A tryptophan on a helix near the N-terminus marks one end of this site, which runs across several more helices to a loop and an acidic helix near the C-terminus. The target is a Sel1 repeat-containing protein from an unclassified Acidovorax, and the binder is a nanobody. Nothing here is measured in a lab: the structures are predicted, and each effect is called from the prediction model's rating of the interface.

Target sequence: MTPVDAREEQAHEAWDAGDLPRAFQLFRSCAYEGLRSAMMNLGFFYDEGLGTPASKHLAKIWYRKARHAGDFVAANNLAILFRERHAHRSTFHWFRKAALDGDGDAWIELAKCHLKGTGTSLSAARARECLRRAMRSRFITPAGREEAQTLLRVQGVLQSLSYRRS

Starting nanobody: QVQLVESGGGLVQAGGSLRLSCVVSGSYGPINITGWYRQAPGKQRELVAAILSSGLTMYVDSVKGRFTISKDNAKKTVYLQMNSLKPEDTADYFCNLNTFSGDRSSVWGQGTQVTVSS

A model of the two together, with the target as the first chain:
């Protein structure tokens, strides 16, 4: 265990104990030394105002640094930040990056964007492809898999009804 | 390393309410997915509710409108508010955490019993 890894463990212990200012300081120290997981946690502390005044601007900066360092879930947190601001194109952009980085739950979010035409053009076909990718993702939760299955079933019914009307 | 402790279960009359808590401790990845599962006697464990990595909440159909999953990130606590309880909700309730940092791992608590009497 490197010294910076031990310090990050201390940050988690401080968080468990409710000492949020100390957890913040320790995560910041580790993040400035380049620890990828600490960059994510520092971004999250700024995002939520844990142990520091909340700053969506600083959260965005640190999530971007974490993603550059290879943390694929950072794109998910960026997408959520833009979704909170109703920035639909940026929301779609960052969920797409999260999905391509391997986050299976992000494929579900992309499918919903395609079904509603938010941040992208409306396309049932692209939505179904995103859902199939979600189902095959290495990093999808059981709940996410269930949602993808449900949406695929509904889309299949709607497509069948469309053919019968022609 | 990561531990989950559930609490808040007990005996309640049908139509009543309970709030379950799951306190998460230890070092884990910056993004996690948390959920509540339940297991009735003689049955397999089933999903009840979850918060996905995207922040989307999910519920099994039998609890929609009655149960609410939420979290408090400062306290590292996940809640399940259970309203309008029915005898068929009687089960052991388990909190689950999935981490995506490093190796994938799935962590479970020991559970808390909910008994709903008619």
């Amino acid at each position: 265990m490197t010294p910076v890894d031990a310090r990050e463990e201390q940050a988690h212990e401080a968080w468990d104990a409710g000492d949020l200012p100390r957890a913040f300081q320790l995560f910041r120290s580790c993040a400035y030394e380049g620890l990828r997981s600490a960059m994510m946690n520092l971004g999250f502390f700024y995002d939520e105002g844990l142990g520091t005044p909340a700053s969506k601007h600083l959260a965005k900066i640190w999530y971007r640094k974490a993603r550059h360092a290879g943390d694929f879930v950072a794109a998910n947190n960026l997408a959520i930040l833009f979704r909170e601001r109703h920035a639909h194109r940026s929301t779609f952009h960052w969920f797409r990056k999260a999905a391509l980085d391997g986050d299976g739950d992000a494929w579900i979010e992309l499918a919903k964007c395609h079904l509603k035409g938010t941040g992208t053009s409306l396309s049932a076909a692209r939505a179904r492809e995103c859902l199939r990718r979600a189902m095959r993702s290495r990093f999808i939760t059981p709940a996410g898999r269930e949602e993808a299955q449900t949406l695929l079933r509904v889309q299949g019914v709607l497509q069948s009804l469309s053919y019968r009307r022609s | 390393q990561v531990q989950l402790v559930e609490s808040g279960g007990g005996l309640v009359q049908a139509g009543g309410s309970l709030r379950l808590s799951c306190v998460v401790s230890g070092s884990y990845g910056p993004i996690n997915i948390t959920g509540w599962y339940r297991q009735a006697p003689g049955k397999q464990r089933e999903l009840v509710a979850a918060i996905l990595s995207s922040g989307l909440t999910m519920y099994v159909d039998s609890v929609k409108g009655r149960f609410t999953i939420s979290k408090d990130n400062a306290k590292k606590t996940v809640y399940l508010q259970m309203n309008s309880l029915k005898p068929e909700d009687t089960a052991d309730y388990f909190c689950n955490l999935n981490t995506f940092s490093g190796d994938r791992s799935s962590v479970w608590g020991q559970g808390t019993q909910v008994t709903v009497s008619s």

Numbering is sequential along each chain, with no antibody scheme. That tryptophan is target W15, and the nanobody's framework residues N73 and K76 sit against it. CDR1 reaches target H12, D16, M40 and V73, CDR2 lies among N76, R83, E109 and A143, and CDR3 meets F72 and F139. Each round makes a swap in the parent sequence, meaning the best design so far.

In round 1, the CDR2 swap L52->S is predicted to weaken binding greatly. The leucine rests on target A143 and G144, whereas the serine variant has no reliable docked position. Those small residues leave a surface that a nonpolar side chain can cover, and serine is presumably too short and polar to do it.

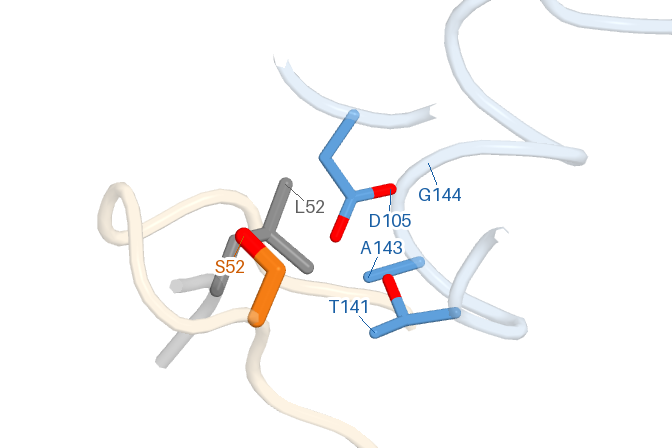
L52->S near target D105, T141, A143 and G144, with the old side chain in gray, the new one in orange and target residues in blue. Throughout, dashed lines are the polar contacts of just the one model drawn; the text follows the consensus of the predictions, so the two can differ.

Round 2 tries L56->I in CDR2, which probably impairs binding, going by the model. The leucine only grazes target E109 and K112, while the isoleucine leans on R83. Binder S54 picks up target I80 but loses F95, L52 comes off A143, and S53 loses its backbone hydrogen bond to N76. Branching closer to the backbone may nudge the whole loop out of place.

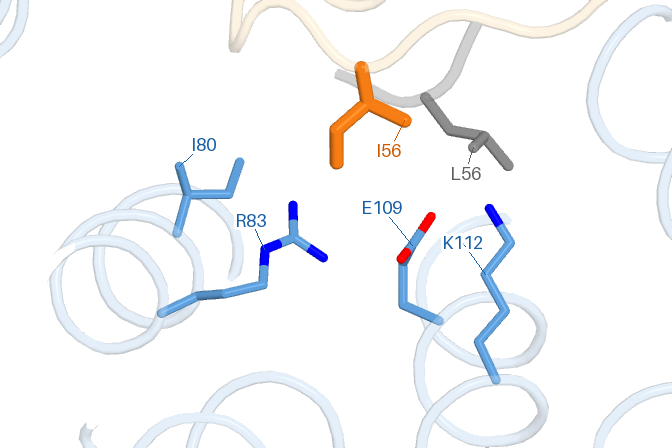
L56->I with target I80, R83, E109 and K112.

The G26->S variant of round 3 is a far weaker predicted binder than the parent sequence. This CDR1 glycine hydrogen-bonds through its backbone to target D16, and with serine the model cannot settle on a complex. Glycine allows backbone angles and close approaches that other residues resist, and the contact may depend on that.

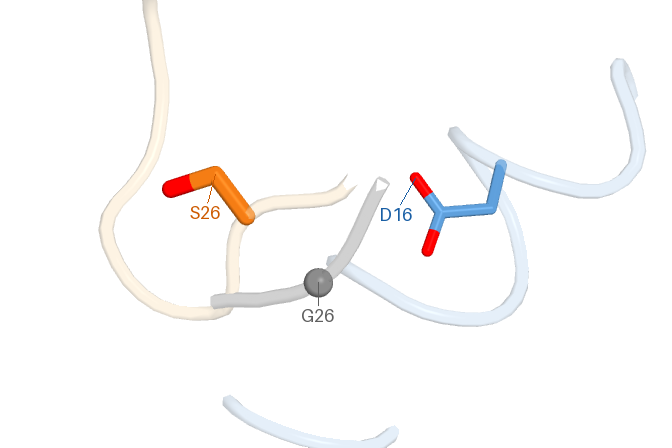
G26->S beside target D16, with the variant laid onto the parent's pose.

In round 4, S54->D in CDR2 sharply weakens modelled binding. The serine packs against target F95 and E109, with a side-chain hydrogen bond to E109 and a backbone one to R83. The aspartate variant cannot be placed with confidence. A likely cause is that a hydrogen-bond donor gives way to a negative charge right next to a glutamate.

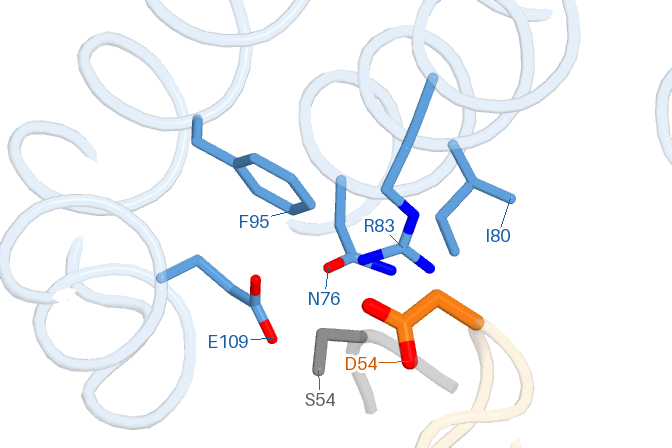
S54->D overlaid on the parent's pose, among target I80, R83, F95 and E109.

Round 5 brings P30->D in CDR1, and the prediction is that it badly impairs binding. The proline sits on target M40, and the aspartate leaves no dependable pose. Proline both stiffens a loop and offers a nonpolar ring to the methionine, so either loss could matter. The parent sequence is still the starting design.

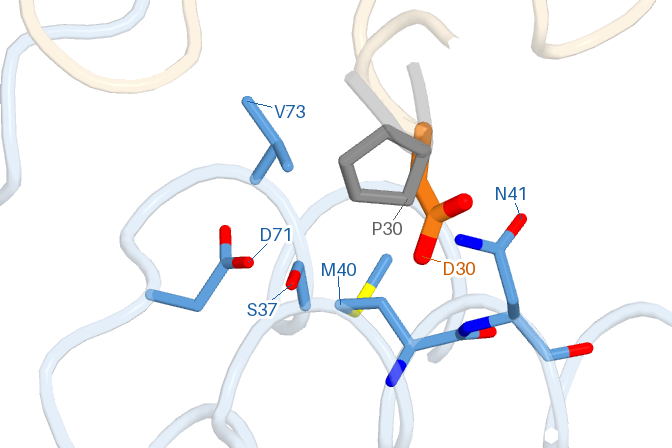
P30->D near target M40, N41, D71 and V73, superposed on the parent's pose.

Round 6's R104->W variant is computed to be a stronger binder than the parent sequence. Both side chains at this CDR3 position pack on target F139, but tryptophan brings a broad, uncharged aromatic face that plausibly suits a phenylalanine better. Over in CDR1, binder Y28 also settles against target W15, so the gain may not be purely local. W104 is carried forward.

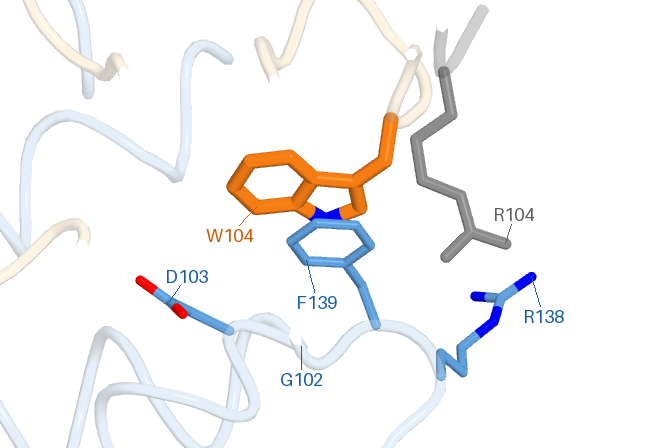
R104->W with target D103, R138 and F139.

In round 7, the CDR2 swap A50->L is expected to weaken binding severely. The alanine makes only glancing contact with target A143, and the leucine variant fails to dock convincingly. A light contact need not mean spare room: leucine may crowd either the target or the neighbouring binder side chains.

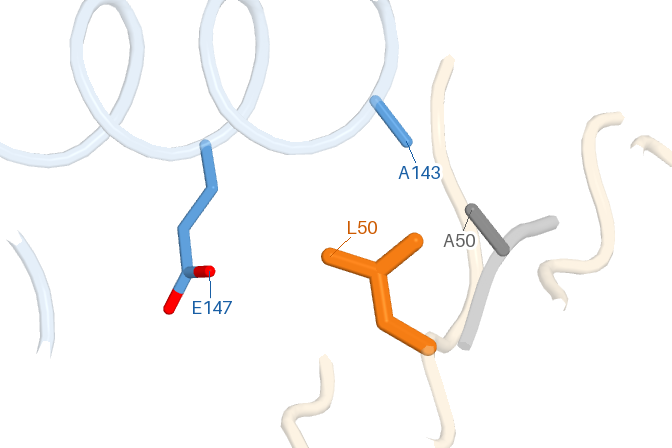
A50->L facing target A143 and E147.

Round 8 is S53->I, also in CDR2, which probably impairs binding a great deal according to the prediction. In the parent sequence the serine's backbone hydrogen-bonds to target N76, and isoleucine gives no trustworthy complex. In the starting model this serine also bonds to target D103 and D105, so the surroundings are polar and seem ill suited to a bulky, branched hydrocarbon.

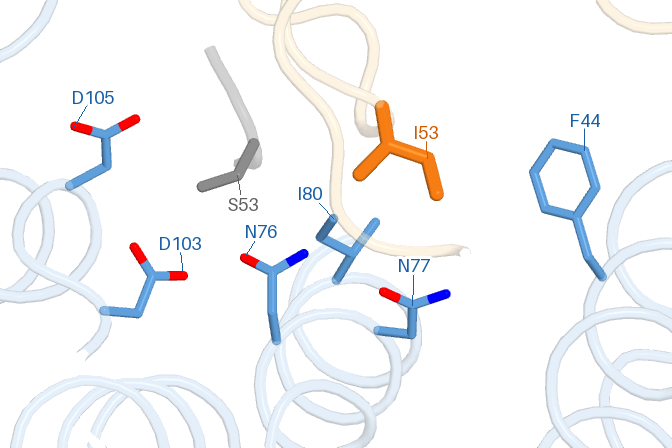
S53->I set onto the parent's pose, with target N76, N77, D103 and D105.

The S54->Q variant in round 9 is a weaker predicted binder than the parent sequence. Glutamine keeps the backbone bond to target R83, the packing on F95 and E109, and the hydrogen bond to E109, so the contacts don't explain the drop. It does fare less badly than aspartate, which fits a preference for a neutral donor, ideally a short one.

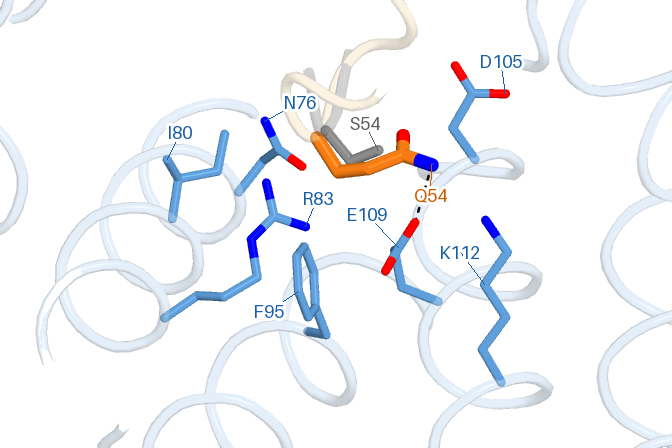
S54->Q among target R83, F95, E109 and K112.

In round 10, L52->M in CDR2 greatly weakens computed binding. The leucine's packing on target A143 and G144 gives way to a complex the model cannot pin down. Methionine is nonpolar and about the same size, so together with the serine result this suggests that leucine's compact, branched shape matters as well as its greasiness.

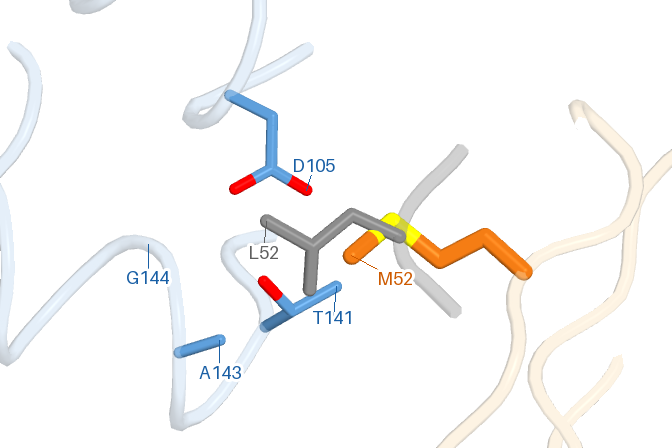
L52->M next to target T141, A143 and G144.

Round 11 takes Y28->L in CDR1, which on the model's evidence impairs binding heavily. The tyrosine packs on target W15, while the leucine merely brushes H12. Binder A74 in the framework also loses its backbone hydrogen bond to W15. The aromatic ring appears to help seat this end of the nanobody in a way that leucine cannot.

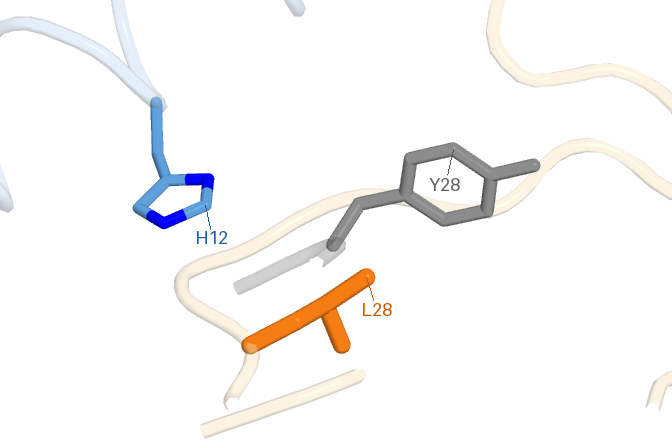
Y28->L near target H12, with the parent binder laid onto the variant's pose.

Round 12's S54->F variant is expected to be a much weaker binder than the parent sequence. No credible pose replaces the serine's contacts with target R83, F95 and E109. Pairing a ring with F95 might look attractive, but phenylalanine cannot donate a side-chain hydrogen bond to E109 and is probably too large. All three replacements point toward a small, neutral, polar residue here.

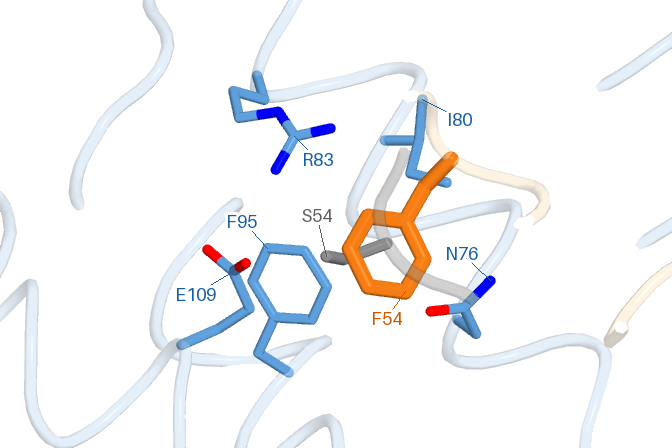
S54->F placed on the parent's pose, with target I80, R83, F95 and E109.

In round 13, the CDR1 swap I33->V is predicted to strengthen binding. Valine packs on target T141 just as isoleucine does, and the new contacts appear in CDR3. Binder D103 now touches target F139, while W104 reaches T141 and hydrogen-bonds to the backbone of F139. Trimming one carbon seems to let CDR3 close in on that target loop. The parent sequence now carries I33->V/R104->W.

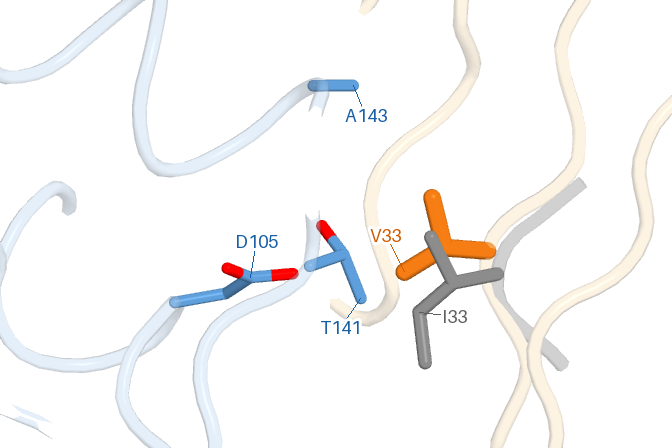
I33->V with target D105, T141 and A143.

Round 14 tests L52->H in CDR2, and the model says it probably impairs binding by a wide margin. Histidine trades the packing on target A143 for a hydrogen bond to N76. Binder S27 gains target H12 and S54 gains I80, but Y28 leaves W15, P30 leaves F44 and I31 leaves N76. The new polar contact apparently comes with a shifted pose, and like serine and methionine, histidine fails to stand in for leucine.

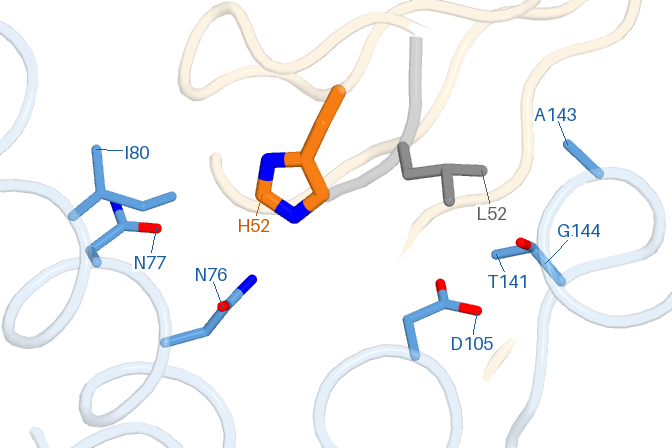
L52->H among target N76, T141, A143 and G144.

The I31->N variant of round 15 is a stronger modelled binder than the parent sequence. In CDR1, the isoleucine touches target M40, V73 and N76, and the asparagine keeps only V73. Its neighbours gain, though: binder Y28 makes a backbone hydrogen bond to target N41, and P30 packs on N77. A less bulky, polar residue may let the loop lie better along this asparagine-rich surface. N31 joins the parent sequence.

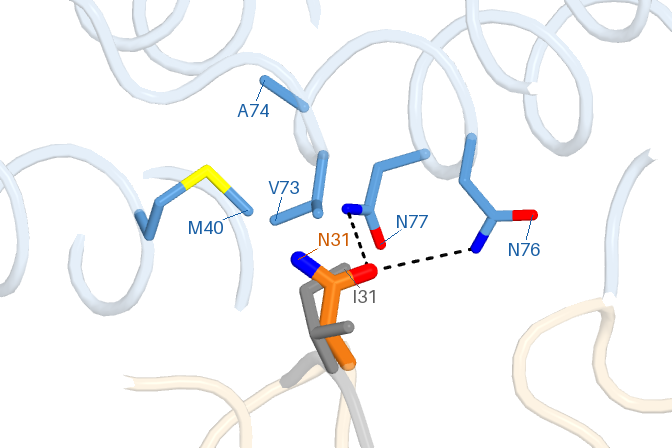
I31->N with target M40, V73, N76 and N77.

In round 16, S27->D in CDR1 is computed to weaken binding drastically. The serine hardly contacts target H12, yet the aspartate variant has no well-defined pose. That faint contact explains little, but the same target helix carries E8, E9 and D16, so charge repulsion is a reasonable guess.

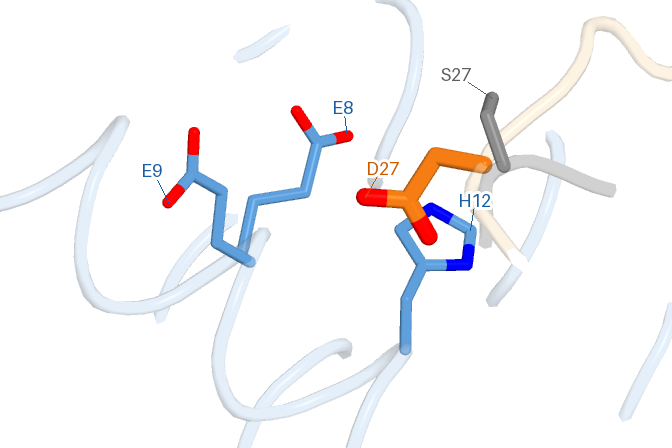
S27->D mapped onto the parent's pose, near target E8, E9 and H12.

Round 17 makes F100->G in CDR3, which probably impairs binding severely, judging from the prediction. The phenylalanine covers target F72 and V73, and without it the model finds no convincing arrangement. Glycine leaves nothing to bury that hydrophobic patch and may also loosen the loop.

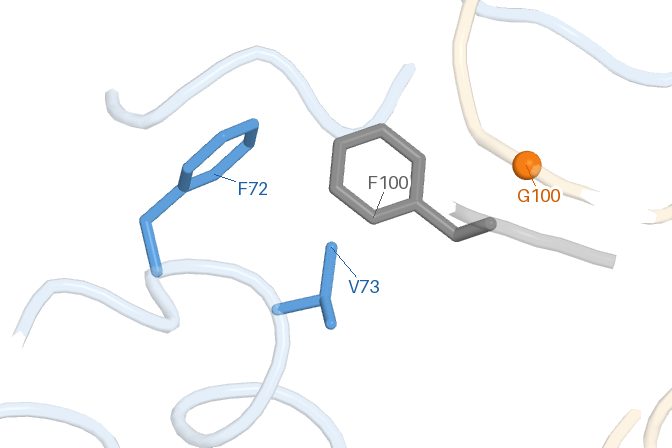
F100->G over target F72 and V73, with the variant aligned to the parent's pose.

Round 18's G26->R variant is predicted to be a far weaker binder than the parent sequence. Arginine forms a salt bridge with target E9 in place of the glycine's backbone bonds to H12 and D16, and binder S27 moves onto W15 and D16. Meanwhile binder Y28 loses W15 and N41, and N73 loses its backbone bond to W15. CDR1 seems to slip out of register, and since serine also does badly, the trouble may be having any side chain here.

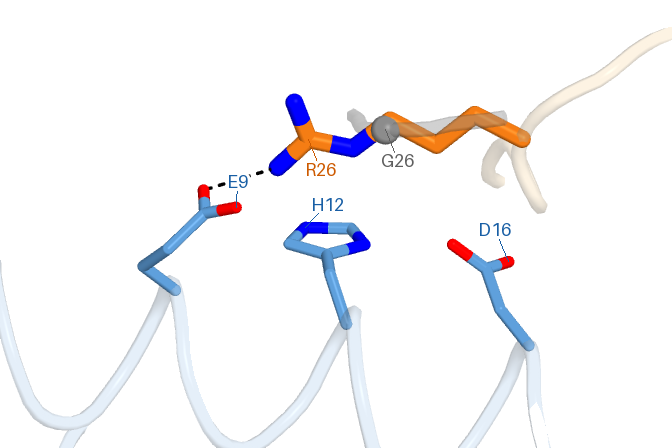
G26->R with target E9, H12 and D16.

The best design overall is the round 15 sequence, I31->N/I33->V/R104->W. Its interface is confidently modelled, and its predicted binding is far better than that of the start.

Final nanobody: QVQLVESGGGLVQAGGSLRLSCVVSGSYGPNNVTGWYRQAPGKQRELVAAILSSGLTMYVDSVKGRFTISKDNAKKTVYLQMNSLKPEDTADYFCNLNTFSGDWSSVWGQGTQVTVSS

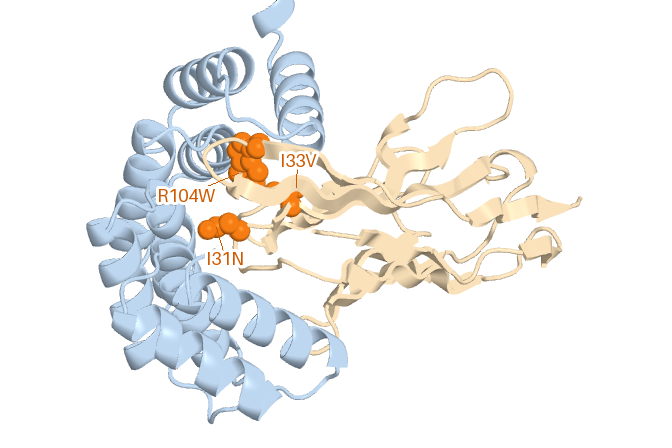
The whole final complex, with the target in pale blue, the binder in pale orange and the side chains that differ from the start as orange spheres.

At the W15 end of the target, the predictions favor glycine at binder position 26, with its backbone against target H12 and D16, and an aromatic ring at 28 on W15. Framework N73, A74 and K76 also meet W15, and K76 pairs with target D16, though none of these is varied. In the middle, the favored residues are proline at 30 on target M40, F44 and N77, asparagine over isoleucine at 31 beside V73, and phenylalanine at 100 on F72 and V73.

In CDR2, the models prefer a small residue at 50, leucine at 52 on target A143, and leucine over isoleucine at 56. They keep serines at 53 and 54, which hydrogen-bond to target N76 and to R83 and E109 respectively. The target loop holding F139 and T141 is best served by tryptophan at binder position 104, with valine at 33.

The predictions disfavor aspartate at 27, 30 and 54, added bulk at 26, 50, 53 and 54, and loss of the rings at 28 and 100. They also warn against trading the existing fit for one attractive hydrogen bond or salt bridge. Every swap that is kept comes with new contacts at other binder positions, so judge a change by how the whole interface sits afterwards.